Scientist: The target is a bacterial acyl carrier protein: MSSKETIRSFFGPELENNRVENGDSLLMAGIIDSLKMMDLITFLEKEFDVSIGDDELMPENFDSIEAIDAFILEKKAA

The starting nanobody, numbered sequentially along its chain, is: QVQLQESGGGLVQAGGSLRLSCAASGSILSNAIVGWYRQAPGKQREFVAISWGDLGGLAGSVKGRFTISRDNAKNTVYLQMNSLEPEDTAVYYCNVFYRRREYWGQGTQVTVSA

Co-folded model of the target and the binder:
């Protein structure tokens, strides 16, 4: 399973039901909310064996599947 | 310790407007995820709006009628509610996610009469 497919799996069928593409804004689509963020961070840290710092919690890193994927790839390359 | 104060609720006729405020203690909202949720009697709490940095999002049911904004100098997030309908009647809650902790306000009642 690709990293993008793994990231999409966290959000479940809501992405397909709302026709959310990998480049679409998760905030504007109403997919991400403040309640999901703790679970999302935990999921990403466990799934990809990375550590996400508080100063990295910015919308630029999380507002699309592509953004999350790119952020994780950068964390793993470091 | 983060404390949240919602205000701006009240009784309004259908078609009217209200602006809700969520003020936070300290200067934390510039680095926080802020959400608005609502709960009507007998229903589950539902997502209304989110603000994160310069970005924001709205639930489909309120898109085009509500707007979320923030004033970091006042450490306050606003929910502008226009074209209100009786179905918008609920207690509205502010929620803040900051440094991996979640904080809730006590809620403010919005009642929209026909």
């Amino acid at each position: 399973m690709s990293s993008k497919e793994t990231i999409r799996s966290f959000f479940g069928p809501e992405l397909e039901n709302n026709r959310v593409e990998n480049g679409d804004s998760l905030l504007m689509a109403g997919i991400i909310d403040s309640l999901k963020m703790m679970d999302l961070i935990t999921f990403l840290e466990k799934e990809f064996d990375v550590s996400i710092g508080d100063d990295e919690l910015m919308p630029e890193n999380f507002d699309s599947i592509e953004a999350i994927d790119a952020f994780i790839l950068e964390k793993k390359a470091a | 310790q983060v404390q949240l104060q919602e205000s701006g609720g009240g009784l309004v006729q259908a078609g009217g407007s209200l602006r809700l405020s969520c003020a936070a203690s300290g200067s934390i909202l510039s680095n926080a995820i802020v959400g608005w949720y609502r709960q009507a009697p007998g229903k589950q709490r539902e997502f209304v709006a989110i603000s994160w940095g310069d970005l924001g999002g709205l639930a489909g049911s309120v898109k085009g009628r509500f707007t979320i904004s923030r004033d970091n100098a006042k450490n306050t997030v606003y929910l502008q509610m226009n074209s209100l309908e009786p179905e918008d009647t609920a207690v509205y809650y502010c929620n803040v996610f900051y440094r991996r902790r979640e904080y809730w306000g006590q809620g403010t009642q919005v009642t929209v009469s026909a």

Colleague: All structures and binding outcomes here are a model's predictions, not laboratory measurements.

Scientist: What does I50R/R99H do to the binder?

Colleague: I50 in CDR2 rests against target L27, I32 and D33, while R99 in CDR3 forms a salt bridge with target D54. The pair is expected to reduce affinity greatly, and no reliable binding pose emerges. Burying a charge or losing the bridge could be responsible.

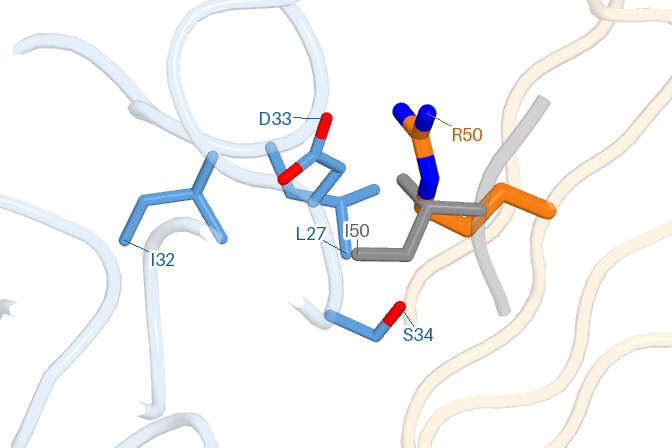
I50R near target L27, I32, D33 and S34, with the old side chain gray, the new one orange and target residues blue. Only one of the repeated predictions is pictured each time, with dashes for its possible hydrogen bonds; a bond that most other predictions lack is treated as absent in the text.

Scientist: And E102F, in CDR3?

Colleague: E102 only grazes target S34 and L35. A large gain in affinity is expected, making this the running best. F102 lies against target L35 and M38, a hydrophobic patch that probably suits a ring better than a carboxylate.

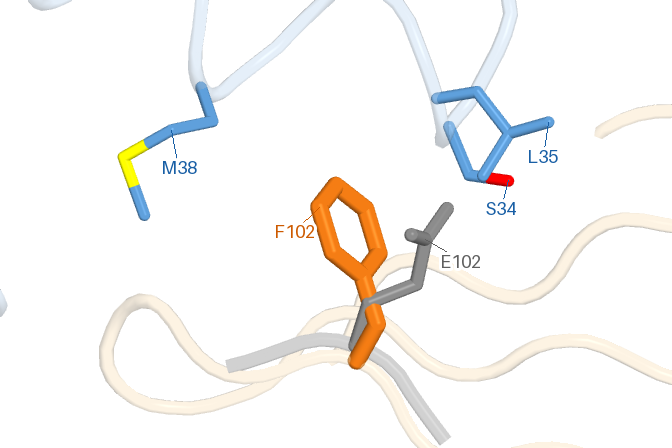
E102F with target S34, L35 and M38.

Scientist: Building on that, what about G57F in CDR2?

Colleague: G57 lightly brushes target L27 and M28. The substitution is expected to reduce affinity sharply. The ring reaches both residues and target G30, but binder framework residue Y37 loses its hydrogen bonds to the backbone of target S34 and L35. The added bulk may shift the binder.

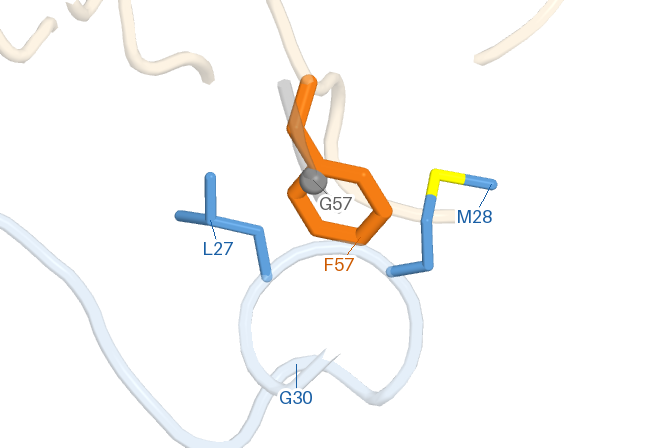
G57F with target L27, M28 and G30.

Scientist: How does G35A in CDR1 fare?

Colleague: Binder G35 scarcely reaches target S34. Alanine is expected to enhance affinity and joins the running best. Its contact is just as faint, so the contacts don't explain the gain.

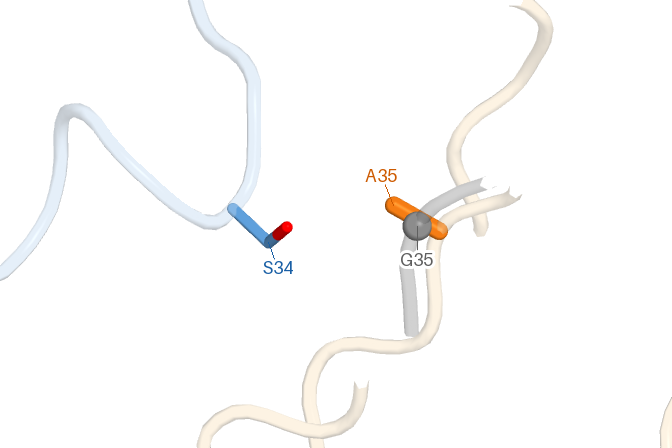
G35A beside target S34.

Scientist: What happens with R99Y?

Colleague: It replaces the arginine paired with target D54, and affinity is expected to fall. Tyrosine still touches D54 but cannot form the salt bridge, suggesting that the charge matters.

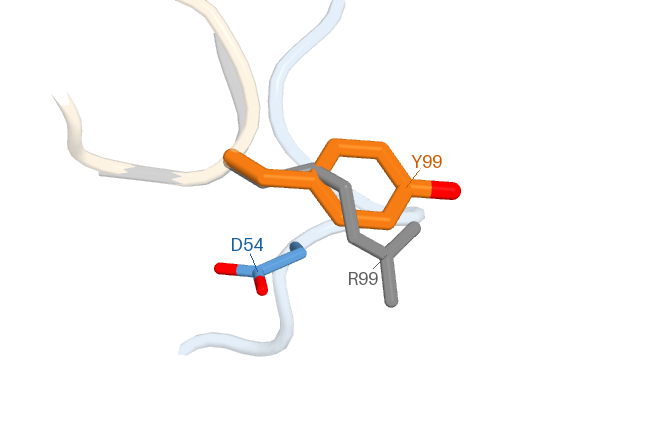
R99Y beside target D54.

Scientist: And L55F/F97M?

Colleague: L55 in CDR2 touches target P59 and D63, and F97 in CDR3 meets target M37, M38 and I41. Together the substitutions are expected to enhance affinity, so both are kept. F55 adds target L27 and E60, M97 retains only M38, and binder G56 gains a backbone hydrogen bond with target M28. Broader CDR2 contact may help, but neither substitution can be credited alone.

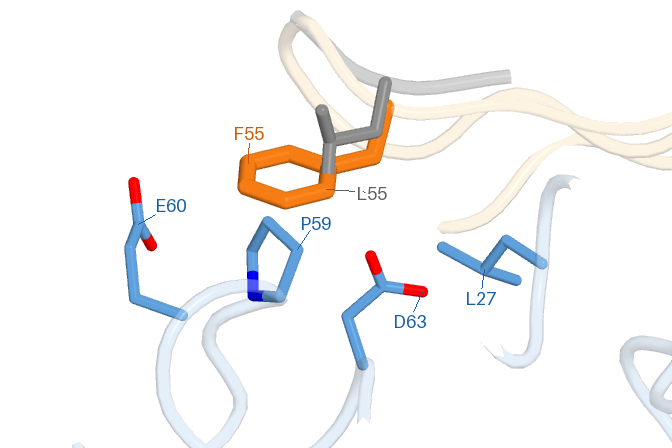
L55F with target L27, P59, E60 and D63.

Scientist: What about R100I in CDR3?

Colleague: R100 lies along target M38, forms a salt bridge with E45 and hydrogen-bonds to the I52 backbone. Isoleucine is expected to reduce affinity severely. The binder has no dependable placement, plausibly because a short hydrocarbon can make neither polar interaction.

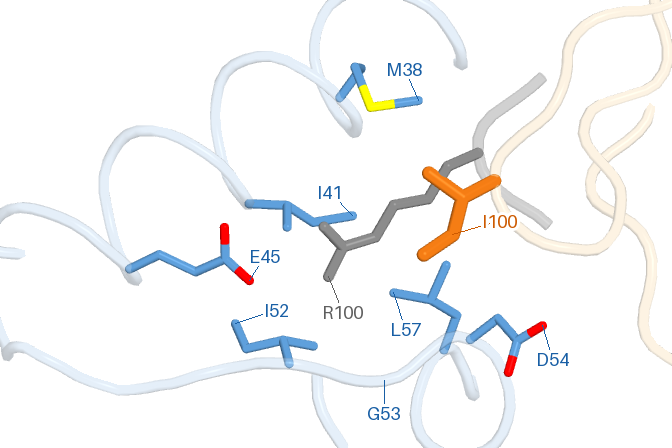
R100I with target M38, I41, E45, I52, G53, D54 and L57.

Scientist: How does G57S compare with the running best?

Colleague: This is again the glycine skimming target L27 and M28, and much lower affinity is expected. Serine hydrogen-bonds to the L27 backbone, but binder Y37 loses its bond to the target S34 backbone. Since phenylalanine also disturbs Y37, there may be little room for any side chain.

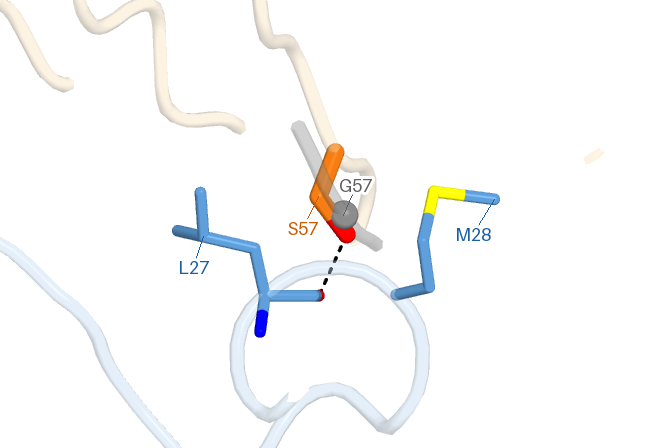
G57S with target L27 and M28.

Scientist: And F55I/L58S, both in CDR2?

Colleague: F55 contacts target L27, P59, E60 and D63, while binder L58 grazes target L27 and G30. Expected affinity hardly moves, so the running best stands. I55 keeps L27 and D63, and S58 stays marginal. The ring's wider reach seems dispensable in this combination.

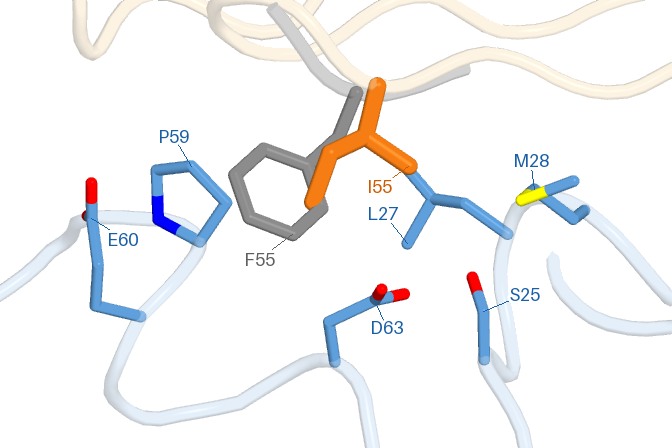
F55I with target S25, L27, M28, P59, E60 and D63.

Scientist: What does I33L do in CDR1?

Colleague: I33 sits against target S34 and M37. The variant is expected to leave affinity about the same and isn't kept. Leucine meets the same residues, so a similarly sized hydrophobic side chain apparently serves.

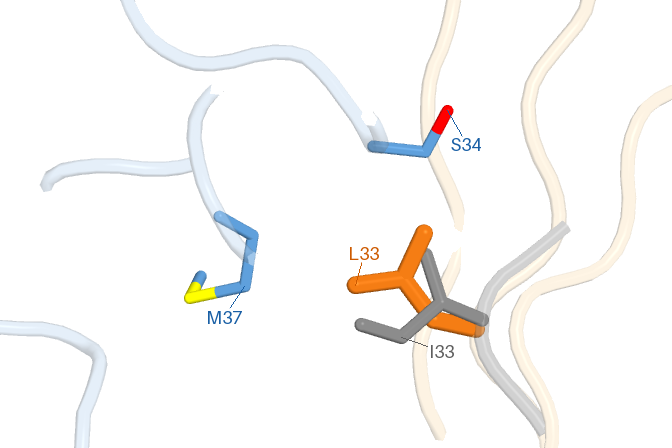
I33L with target S34 and M37.

Scientist: What about the reversion F102E?

Colleague: F102 now covers target S34, L35 and M38. Restoring glutamate is expected to reduce affinity greatly. It keeps only M38, and binder Y37 loses its bond to the target S34 backbone. The ring probably both covers the patch and steadies its neighbors.

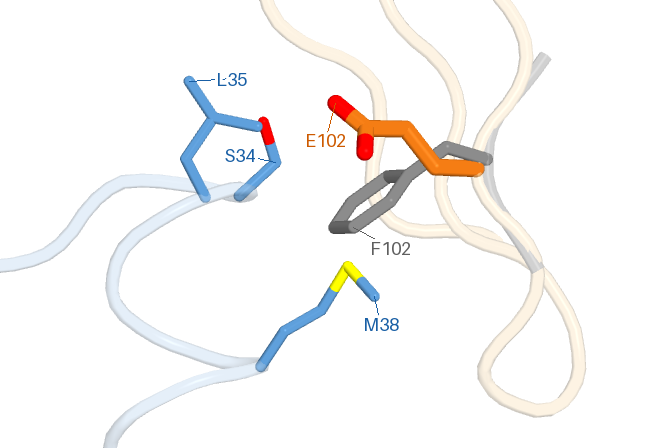
F102E with target S34, L35 and M38.

Scientist: And L58G/R100L?

Colleague: Binder L58 is at the fringe of target L27 and G30, whereas R100 engages target M38, E45 and the I52 backbone. A steep drop in affinity is expected. G58 remains peripheral, and L100 touches target M38, D54 and L57 without arginine's polar bonds. Their loss is the likelier cause, given R100I, though L58G may contribute.

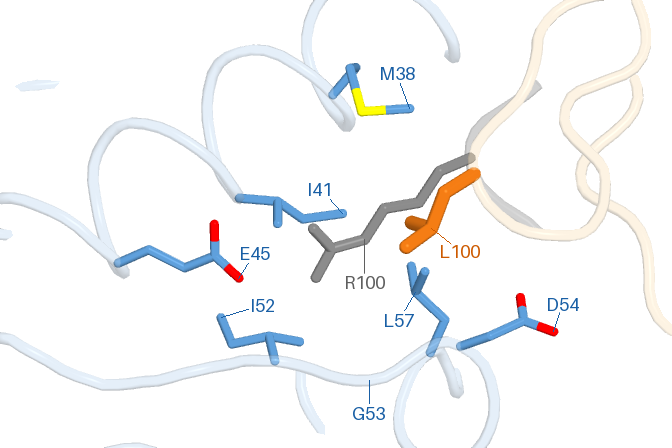
R100L with target M38, I41, E45, I52, G53, D54 and L57.

Scientist: How does F55L/G56T turn out?

Colleague: F55 meets target L27, P59, E60 and D63, and its CDR2 neighbor G56 bonds to the target M28 backbone. Essentially unchanged affinity is expected, and neither substitution is adopted. L55 keeps P59 and D63, while T56 loses the hydrogen bond, which therefore seems inessential.

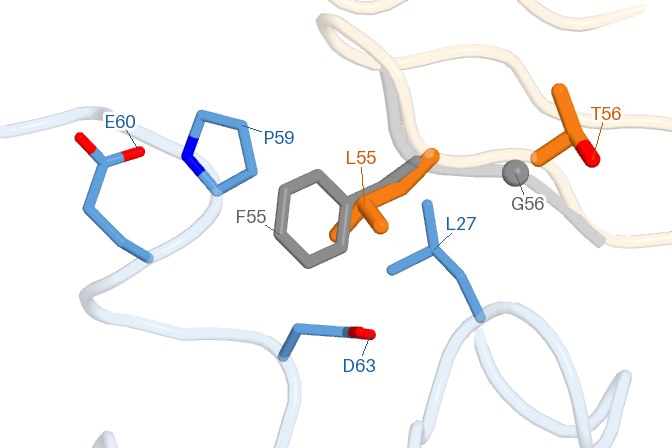
F55L/G56T with target L27, P59, E60 and D63.

Scientist: What about W52F/R100Q?

Colleague: W52 in CDR2 nestles among target L27, M37, L57, M58, P59 and F62, and R100 holds target M38, E45 and I52. This variant is expected to reduce affinity drastically and yields no trustworthy pose. A smaller ring may underfill the hydrophobic site, and glutamine lacks the charge, but their effects can't be separated.

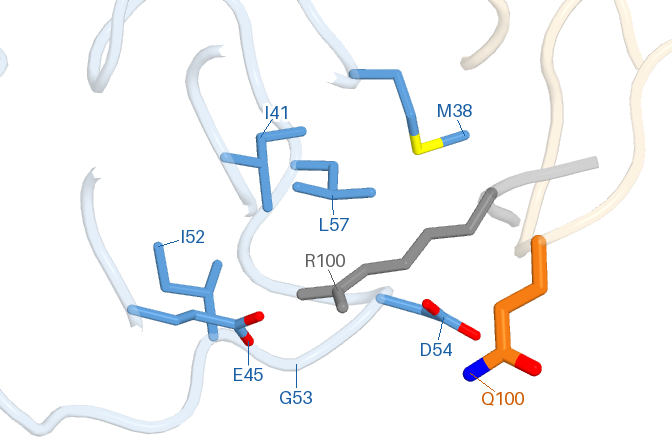
R100Q, laid onto the earlier design's pose, with target M38, I41, E45, I52, G53, D54 and L57.

Scientist: And G56S by itself?

Colleague: G56 makes that backbone hydrogen bond with target M28. Little change in affinity is expected, so glycine stays. Serine loses the bond and merely brushes target L27 and M28, again suggesting that the bond adds little.

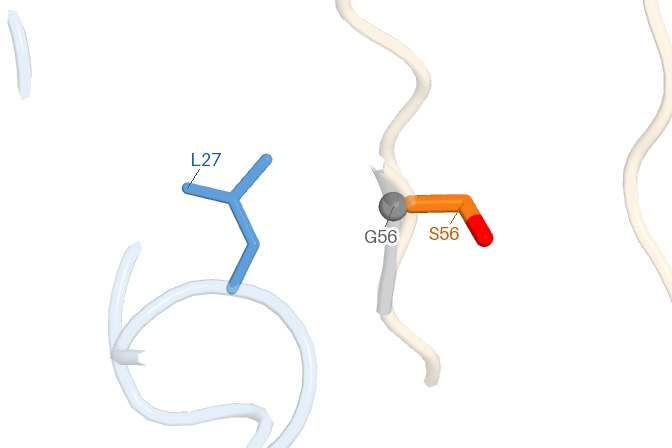
G56S beside target L27.

Scientist: What does F102V do?

Colleague: It removes the ring over target S34, L35 and M38, and is expected to reduce affinity strongly. Valine still touches L35 and M38, but binder Y37 loses its bonds to the target S34 and L35 backbone. Size or shape seems to matter alongside hydrophobicity.

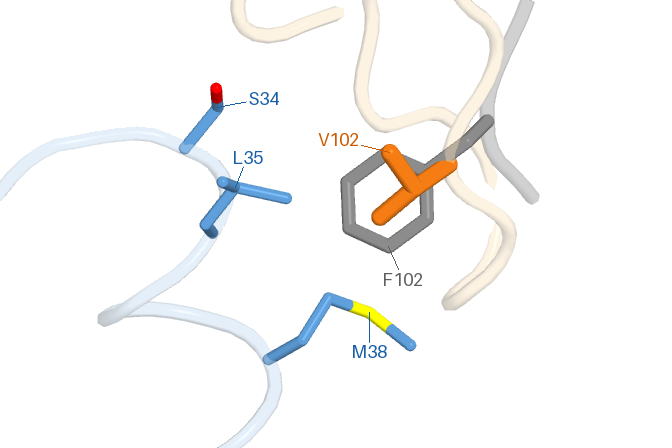
F102V with target S34, L35 and M38.

Scientist: How about I50F/R99Y?

Colleague: I50 now contacts target L27 and D33, and R99 pairs with target D54. Expected affinity falls far, with no reliable complex to inspect. R99Y alone costs less in an earlier design, so crowding by F50 may add to the loss.

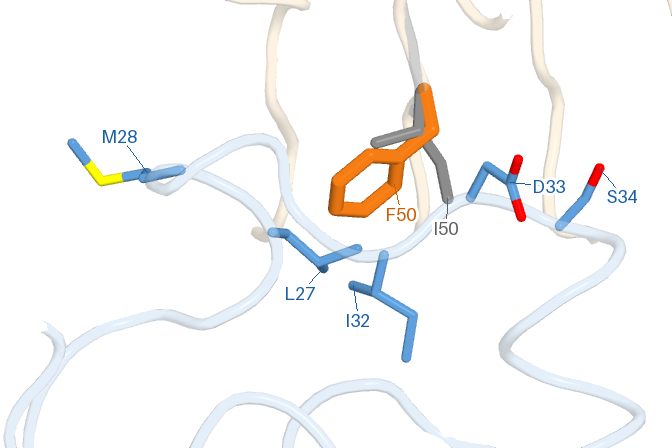
I50F, laid onto the earlier design's pose, with target L27, M28, I32, D33 and S34.

Scientist: And N95L in CDR3?

Colleague: N95 hydrogen-bonds to target S34. Leucine is expected to reduce affinity greatly, and the binder's placement becomes uncertain. Although similar in size, leucine would probably leave the serine hydroxyl short of a partner.

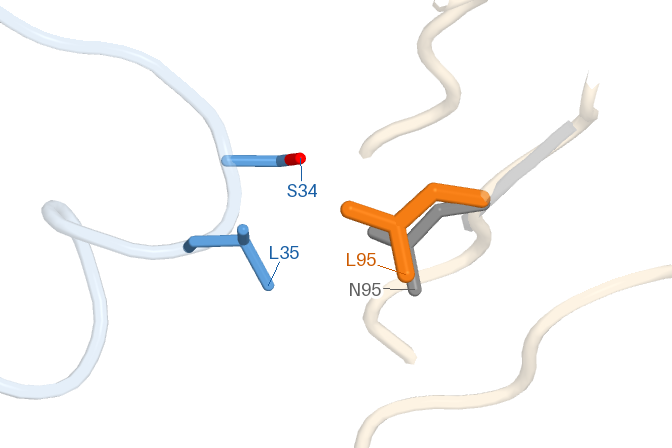
N95L with target S34 and L35.

Scientist: What happens with R101W, also in CDR3?

Colleague: R101 has only glancing contact with target M38. Tryptophan is expected to reduce affinity. It is equally peripheral, and binder W104 even gains contact with target L35, so the contacts leave this loss unexplained.

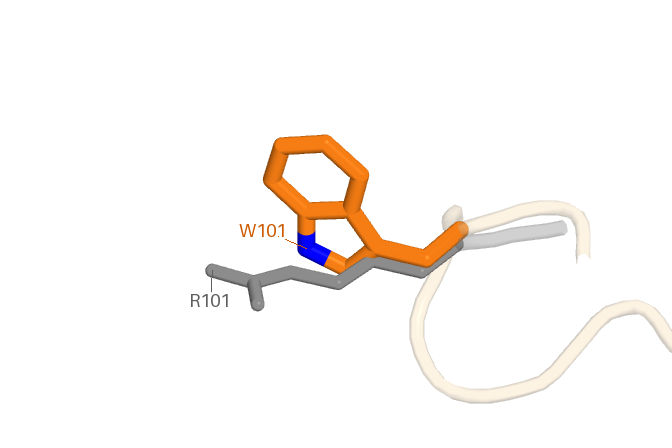
R101W, with no target residue close enough to be drawn.

Scientist: Which design is best overall?

Colleague: The one carrying G35A/L55F/F97M/E102F, which has a confidently predicted interface and is expected to have far higher affinity than the start: QVQLQESGGGLVQAGGSLRLSCAASGSILSNAIVAWYRQAPGKQREFVAISWGDFGGLAGSVKGRFTISRDNAKNTVYLQMNSLEPEDTAVYYCNVMYRRRFYWGQGTQVTVSA

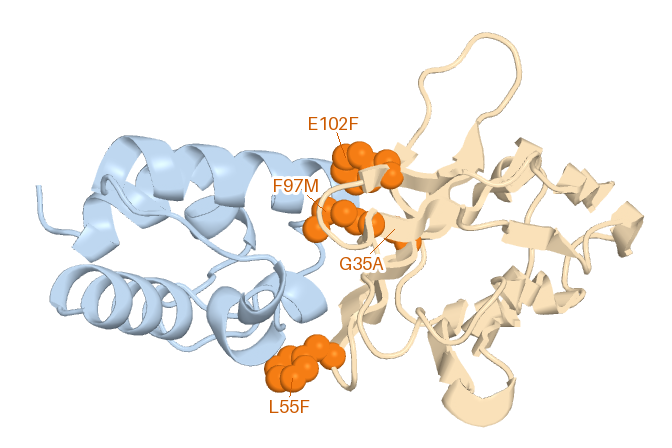
The final complex, with the target pale blue, the binder pale orange and side chains that differ from the start as orange spheres.

Scientist: So what does this target want from a binder?

Colleague: The predictions favor hydrophobic cover combined with specific polar bonds. Phenylalanine at binder position 102 suits target L35 and M38 much better than valine or glutamate. Binder W52 occupies the site around target M37 and F62, with I50 against L27, though neither is varied alone. Around target S34, they favor hydrogen bonds from binder Y37 and N95, plus alanine at binder position 35. Binder R99 and R100 supply positive charges for target D54 and E45.

Binder positions 33 and 55 appear to tolerate related hydrophobic side chains, and 56 small polar ones, while F55 and M97 are supported only as a pair. The predictions argue against replacing binder G57, enlarging I50, putting tryptophan at 101, or giving up the polar groups at 95, 99 and 100. They also disfavor new contacts that come at the cost of Y37's hydrogen bonds to the target backbone.